Student: A tryptophan sits among the helices of this site, on an HTH CENPB-type domain-containing protein from Glomeromycetes.

The target sequence is: MSTNIISESKRIIPEIKTLLECMFHTGIANPRQKMSAQEMREELLLRESRGEINIDDIPKESTIANWITTFSRKWKQSMALRNIEEAEKE

The starting antibody Fv is: VH: QVQLVESGAEVKKPGSSVKVSCKASGGDFFITSISWVRQAPGQGPEWMGGIFLFDGTAKYAPKFQGRVTITADDFAGTVYMELSSLRSEDTAMYYCAKLVPIKLYYYLDVWGKGTTVTVSS VL: QSVLTQPPSVSAAPGQKVTISCSGSSSKIRSRDISWYQQLPGTAPKLLIYDNNKRPSGIPDRFSGSKSGTSATLGITGLQTGDEADYYCGTSVYSGTLYLVFGGGTKLTVL

Tutor: That is W75. Numbering is sequential along each chain; binder residues carry HC (heavy) or LC (light), and unlabelled residues are the target's. All structures and binding effects here are a model's predictions, presumably sensible but unmeasured.

Student: Can the first trial, HC F30R with LC R32Y, be regarded as beneficial?

Tutor: Yes, predicted binding improves. In CDR-H1, the arginine keeps phenylalanine's contact with M79 and hydrogen-bonds to N83, though it lies near positively charged R82. LC Y32 gives up a salt bridge to E43. Neither edit is isolated, and both enter the parent sequence, the best so far.

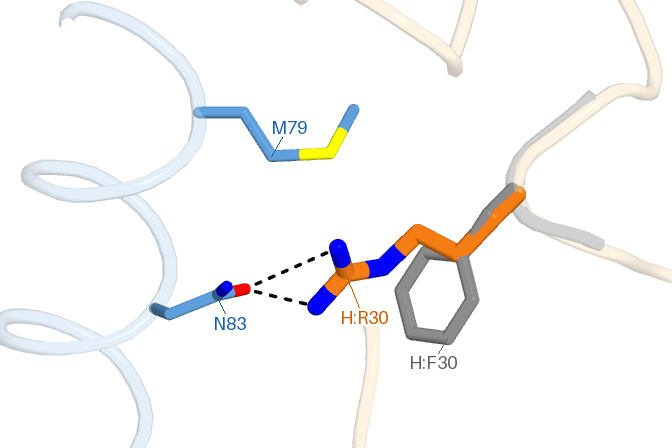
HC F30R beside M79 and N83, with the old binder overlaid on the new pose: old side chain gray, new orange, target residues blue. These views use one predicted model apiece and draw its polar contacts as dashes; the text goes by what most predictions agree on, which may be fewer bonds.

Student: Any binding penalty from HC L53P?

Tutor: None; the model predicts a bonus, and it stays. This CDR-H2 position keeps its backbone hydrogen bond to R82, while HC R30 and HC F54 gain backbone bonds to R82 and S78. Proline may steady the loop.

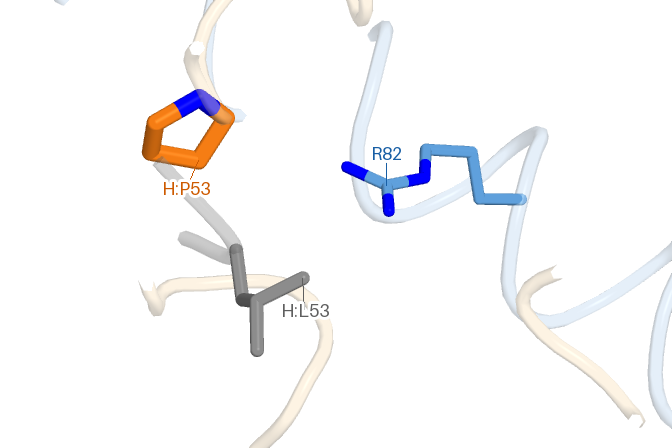
HC L53P beside R82.

Student: If HC R30Q and HC K103S were the only differences from the parent sequence, would binding remain the same?

Tutor: Yes, about the same is expected, so the parent sequence stands. Salt bridges to E86 and E43 disappear, but glutamine still bonds to N83, and serine keeps CDR-H3's backbone bonds to M23 and T26. Those bonds may matter more than the charges.

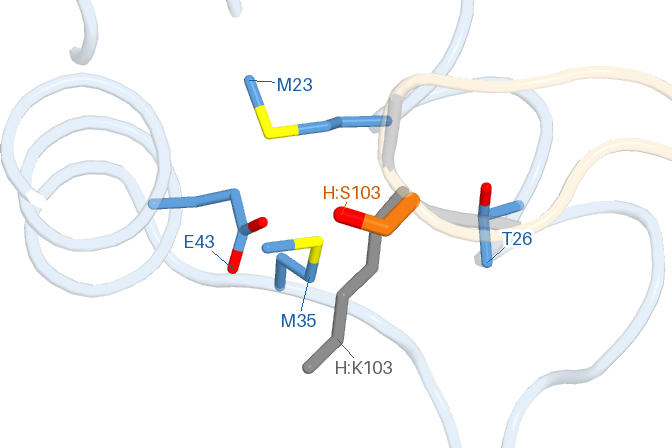
HC K103S with M23, T26, M35 and E43.

Student: Does LC D33P make the association less stable?

Tutor: Yes, in the prediction. Neither residue holds a steady target contact, but HC K103 loses its backbone bond to M23 and LC Y94 leaves T18. Proline in CDR-L1 may disturb neighbouring loops.

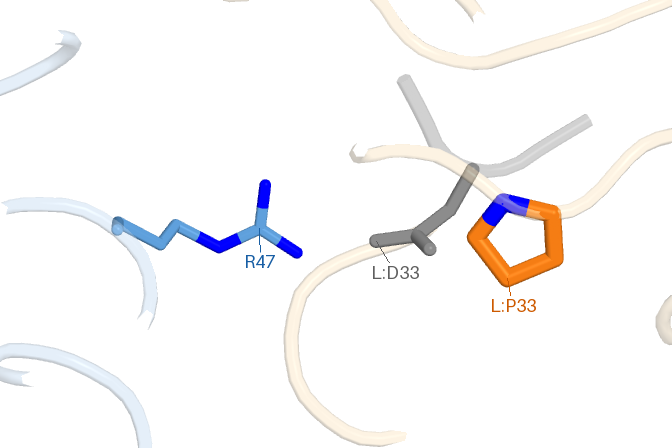
LC D33P with R47.

Student: Does the variant with HC R30Y and HC P101Q bind less or more avidly?

Tutor: Far less avidly, by prediction. Tyrosine holds R82 but loses M79, N83 and E86. HC P101, in CDR-H3, rests against H25, T26 and A29; glutamine reaches toward C22 instead. The whole binder shifts, and either edit could be responsible.

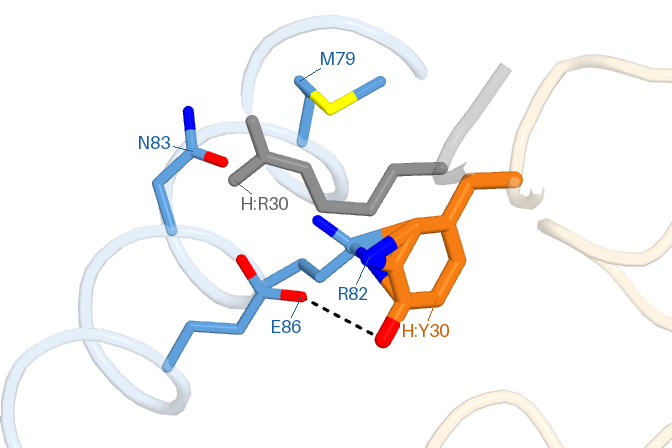
HC R30Y with M79, R82, N83 and E86.

Student: Is HC F54Y with HC P101R beneficial?

Tutor: No, it is predicted to be highly detrimental. The model cannot place this binder reliably, so there are no new contacts to interpret. Both trials replacing HC P101 fare very badly, hinting that its compact ring matters, though neither isolates it.

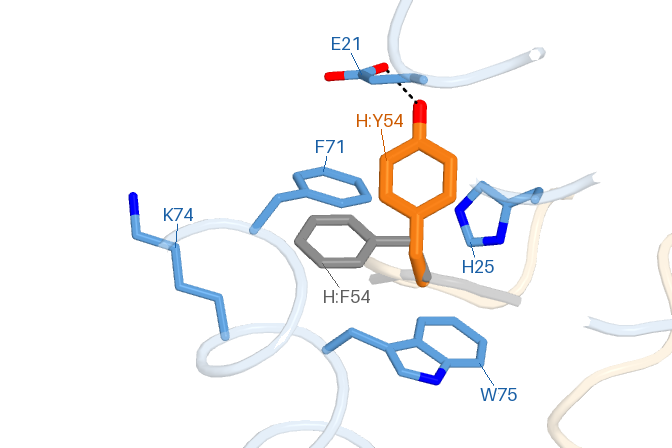
HC F54Y with E21, H25, F71, K74 and W75.

Student: Is there a penalty for HC F54K alone?

Tutor: Yes, a large computed one. Phenylalanine nestles among H25, F71, K74 and W75. Lysine still reaches the aromatic residues, but presumably fits them poorly as a flexible chain bringing positive charge near K74.

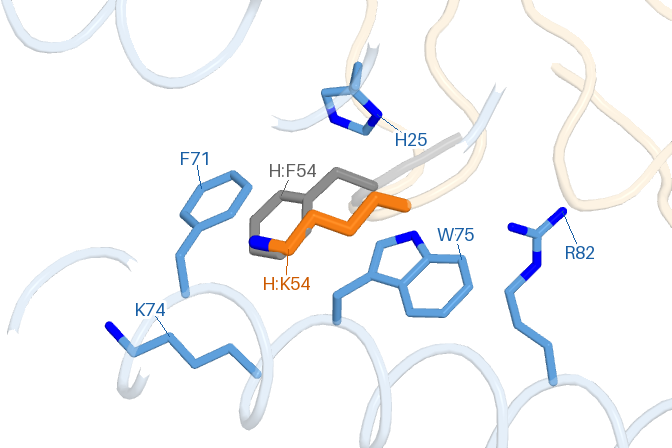
HC F54K with H25, F71, K74, W75 and R82.

Student: Would binding stay the same with LC S31T and LC Y94S?

Tutor: No, it is expected to decrease. LC S31 only grazes the target, and threonine makes no lasting contact. In CDR-L3, tyrosine lies against E15 and T18, which serine hardly reaches. That lost surface is the likelier cause.

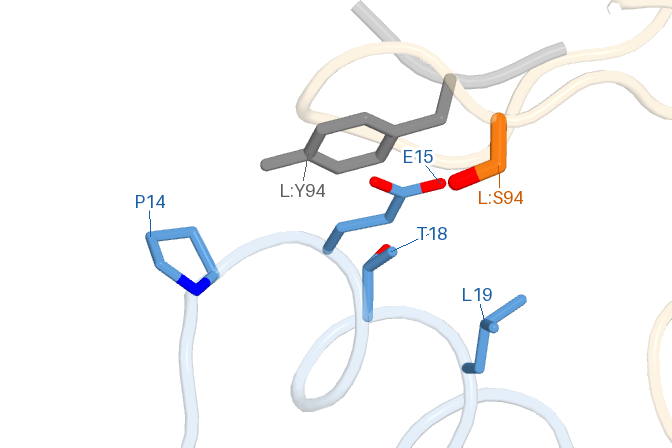
LC Y94S with P14, E15, T18 and L19.

Student: Do HC I31S and HC F54M destabilize the association?

Tutor: Yes, modelled stability falls. Isoleucine covers I28, W75 and M79, whereas serine just brushes I28. Methionine retains F71 and W75 but loses H25 and K74. Both edits thin the cover on this largely hydrophobic patch, so either may contribute.

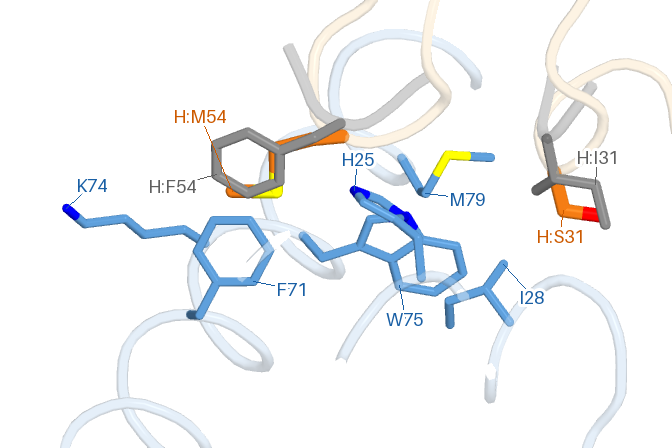
HC F54M and HC I31S with H25, I28, F71, K74, W75 and M79.

Student: And with HC I102L and HC L104F, is binding less or more avid?

Tutor: About equally avid in the model, so neither is kept. HC 102 stays at the fringe of T26 and Q33. Phenylalanine at HC 104 preserves leucine's contacts with L19, M23, E43 and R47 and adds L44. This pocket seems to accept either hydrophobic residue.

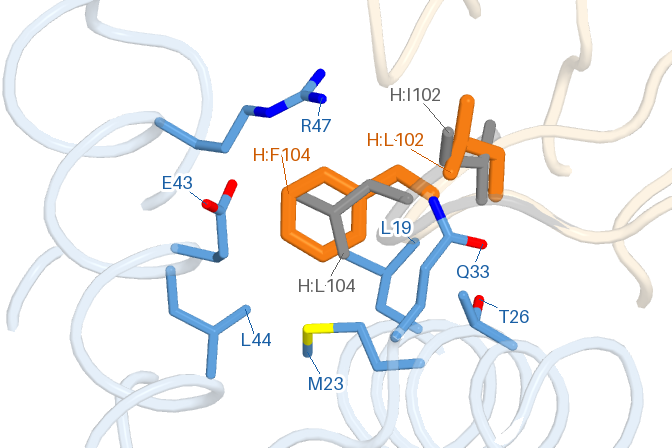
HC L104F and HC I102L with L19, M23, T26, Q33, E43, L44 and R47.

Student: Can HC I102P be considered beneficial?

Tutor: No, the predicted harm is large. Its own faint contacts are unchanged, but HC K103 no longer rests against M35 and E43, and HC P101 meets T26 differently. Consecutive prolines probably constrain CDR-H3 unfavorably.

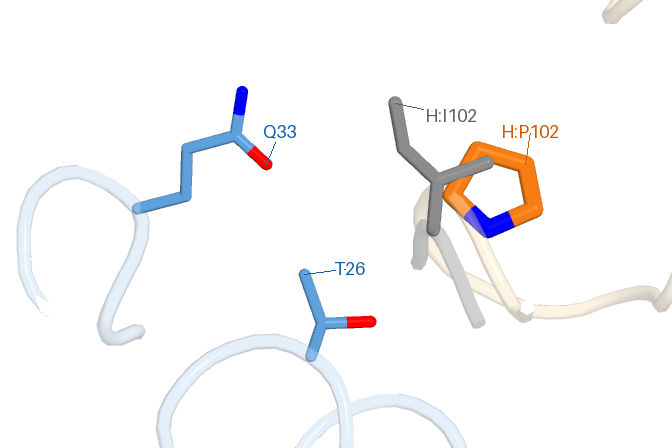
HC I102P with T26 and Q33.

Student: Any penalty from HC I102E with LC Y99Q?

Tutor: None; a gain is predicted, and both join the parent sequence. Glutamate only skims C22, T26 and Q33, and LC 99 has no steady contact before or after, so their own contacts don't explain it. Elsewhere, LC S31 gains a hydrogen bond to E52 and HC F54 reaches E21.

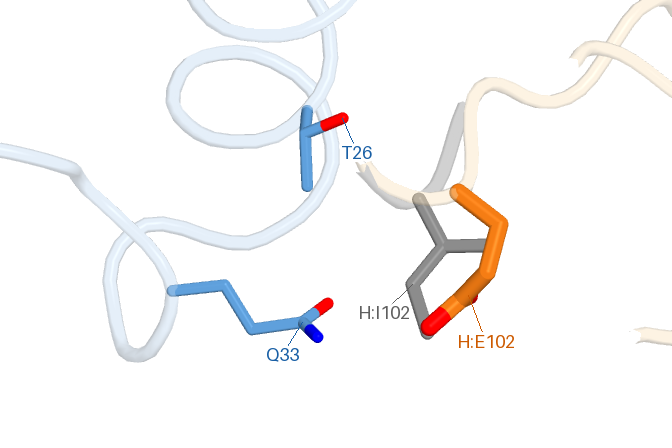
HC I102E with T26 and Q33.

Student: If LC S31E were the only difference, would binding hold steady?

Tutor: No, the prediction is a decrease. Serine now hydrogen-bonds to E52 and has a backbone bond with R50. Glutamate loses both and sits against E52, where like charges probably repel.

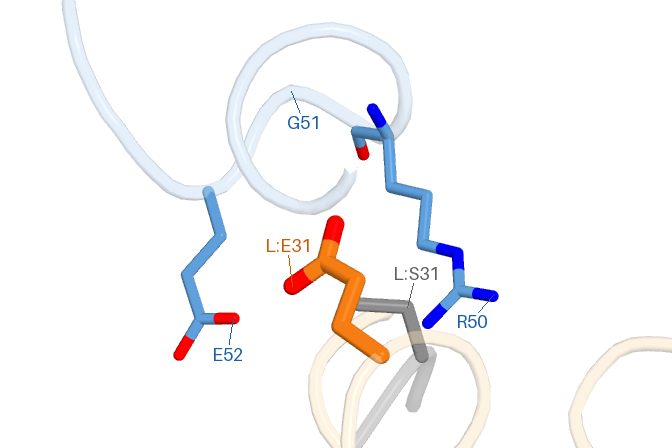
LC S31E with R50, G51 and E52.

Student: Do HC V100W and LC D33P make the complex less stable?

Tutor: Yes, computed stability drops. Tryptophan reaches A29, which valine does not, but proline removes the salt bridge LC D33 now makes with R50. Since LC D33P also hurts alone, the tryptophan's own effect is unclear.

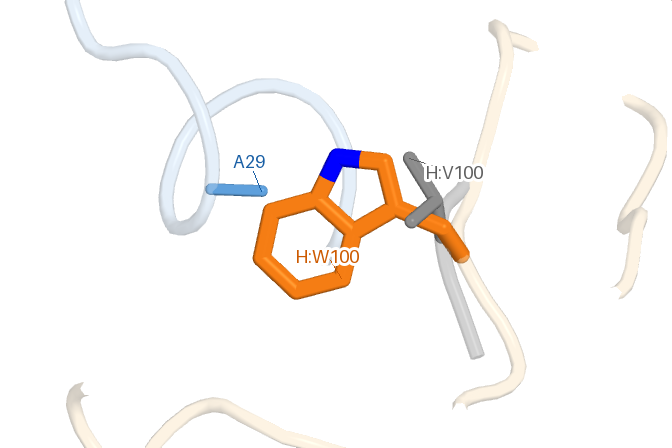
HC V100W with A29.

Student: Is binding less or more avid with HC R30F and HC E102T?

Tutor: Less avid, the model suggests. Phenylalanine keeps M79 and R82 but cannot make arginine's bonds to N83 and E86, while threonine remains peripheral. This fits a preference for a polar group at HC 30, though the paired edit leaves doubt.

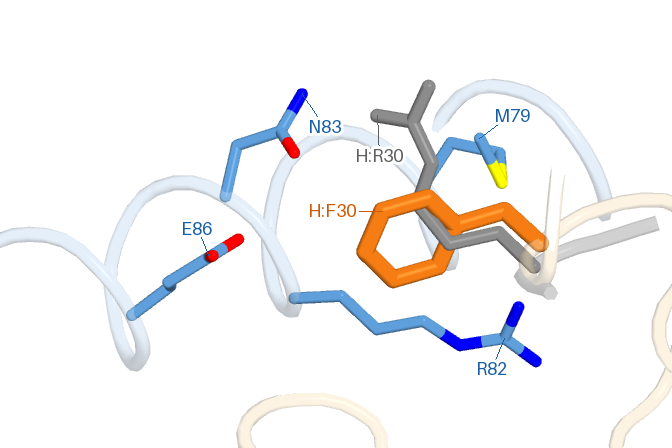
HC R30F with M79, R82, N83 and E86.

Student: Which design is best overall?

Tutor: The one carrying HC F30R, HC L53P, HC I102E, LC R32Y and LC Y99Q. It has a confidently modelled interface and is predicted to bind far better than the start.

Its sequence is: VH: QVQLVESGAEVKKPGSSVKVSCKASGGDFRITSISWVRQAPGQGPEWMGGIFPFDGTAKYAPKFQGRVTITADDFAGTVYMELSSLRSEDTAMYYCAKLVPEKLYYYLDVWGKGTTVTVSS VL: QSVLTQPPSVSAAPGQKVTISCSGSSSKIRSYDISWYQQLPGTAPKLLIYDNNKRPSGIPDRFSGSKSGTSATLGITGLQTGDEADYYCGTSVYSGTLQLVFGGGTKLTVL

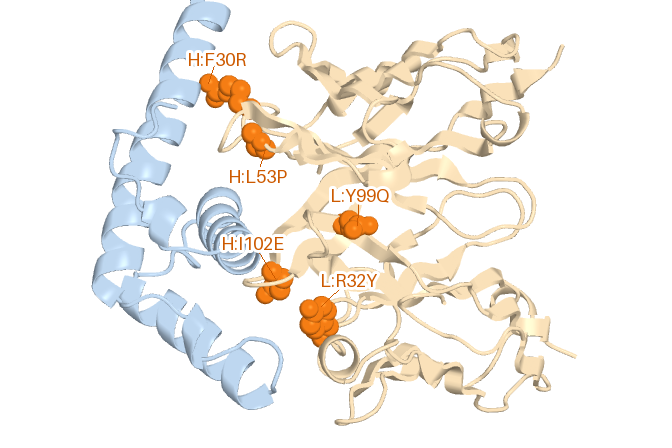
The final complex, target pale blue and binder pale orange, with side chains that differ from the start as orange spheres.

Student: So what does this target want from a binder?

Tutor: The predictions favor phenylalanine at HC 54 against H25, F71 and W75, with proline before it and probably a hydrophobic HC 31 by I28. At HC 30, they lean toward a long polar side chain reaching N83. In CDR-H3, they favor retaining HC P101, the backbone bonds from HC 103 to M23 and T26, and leucine or phenylalanine at HC 104 near L19 and M23. The light chain appears best with tyrosine at LC 94 over E15 and T18, serine at LC 31 by E52, and aspartate at LC 33 facing R50.

They disfavor lysine at HC 54, glutamate at LC 31, and proline at HC 102 or LC 33, where even a residue with little target contact can upset its neighbours.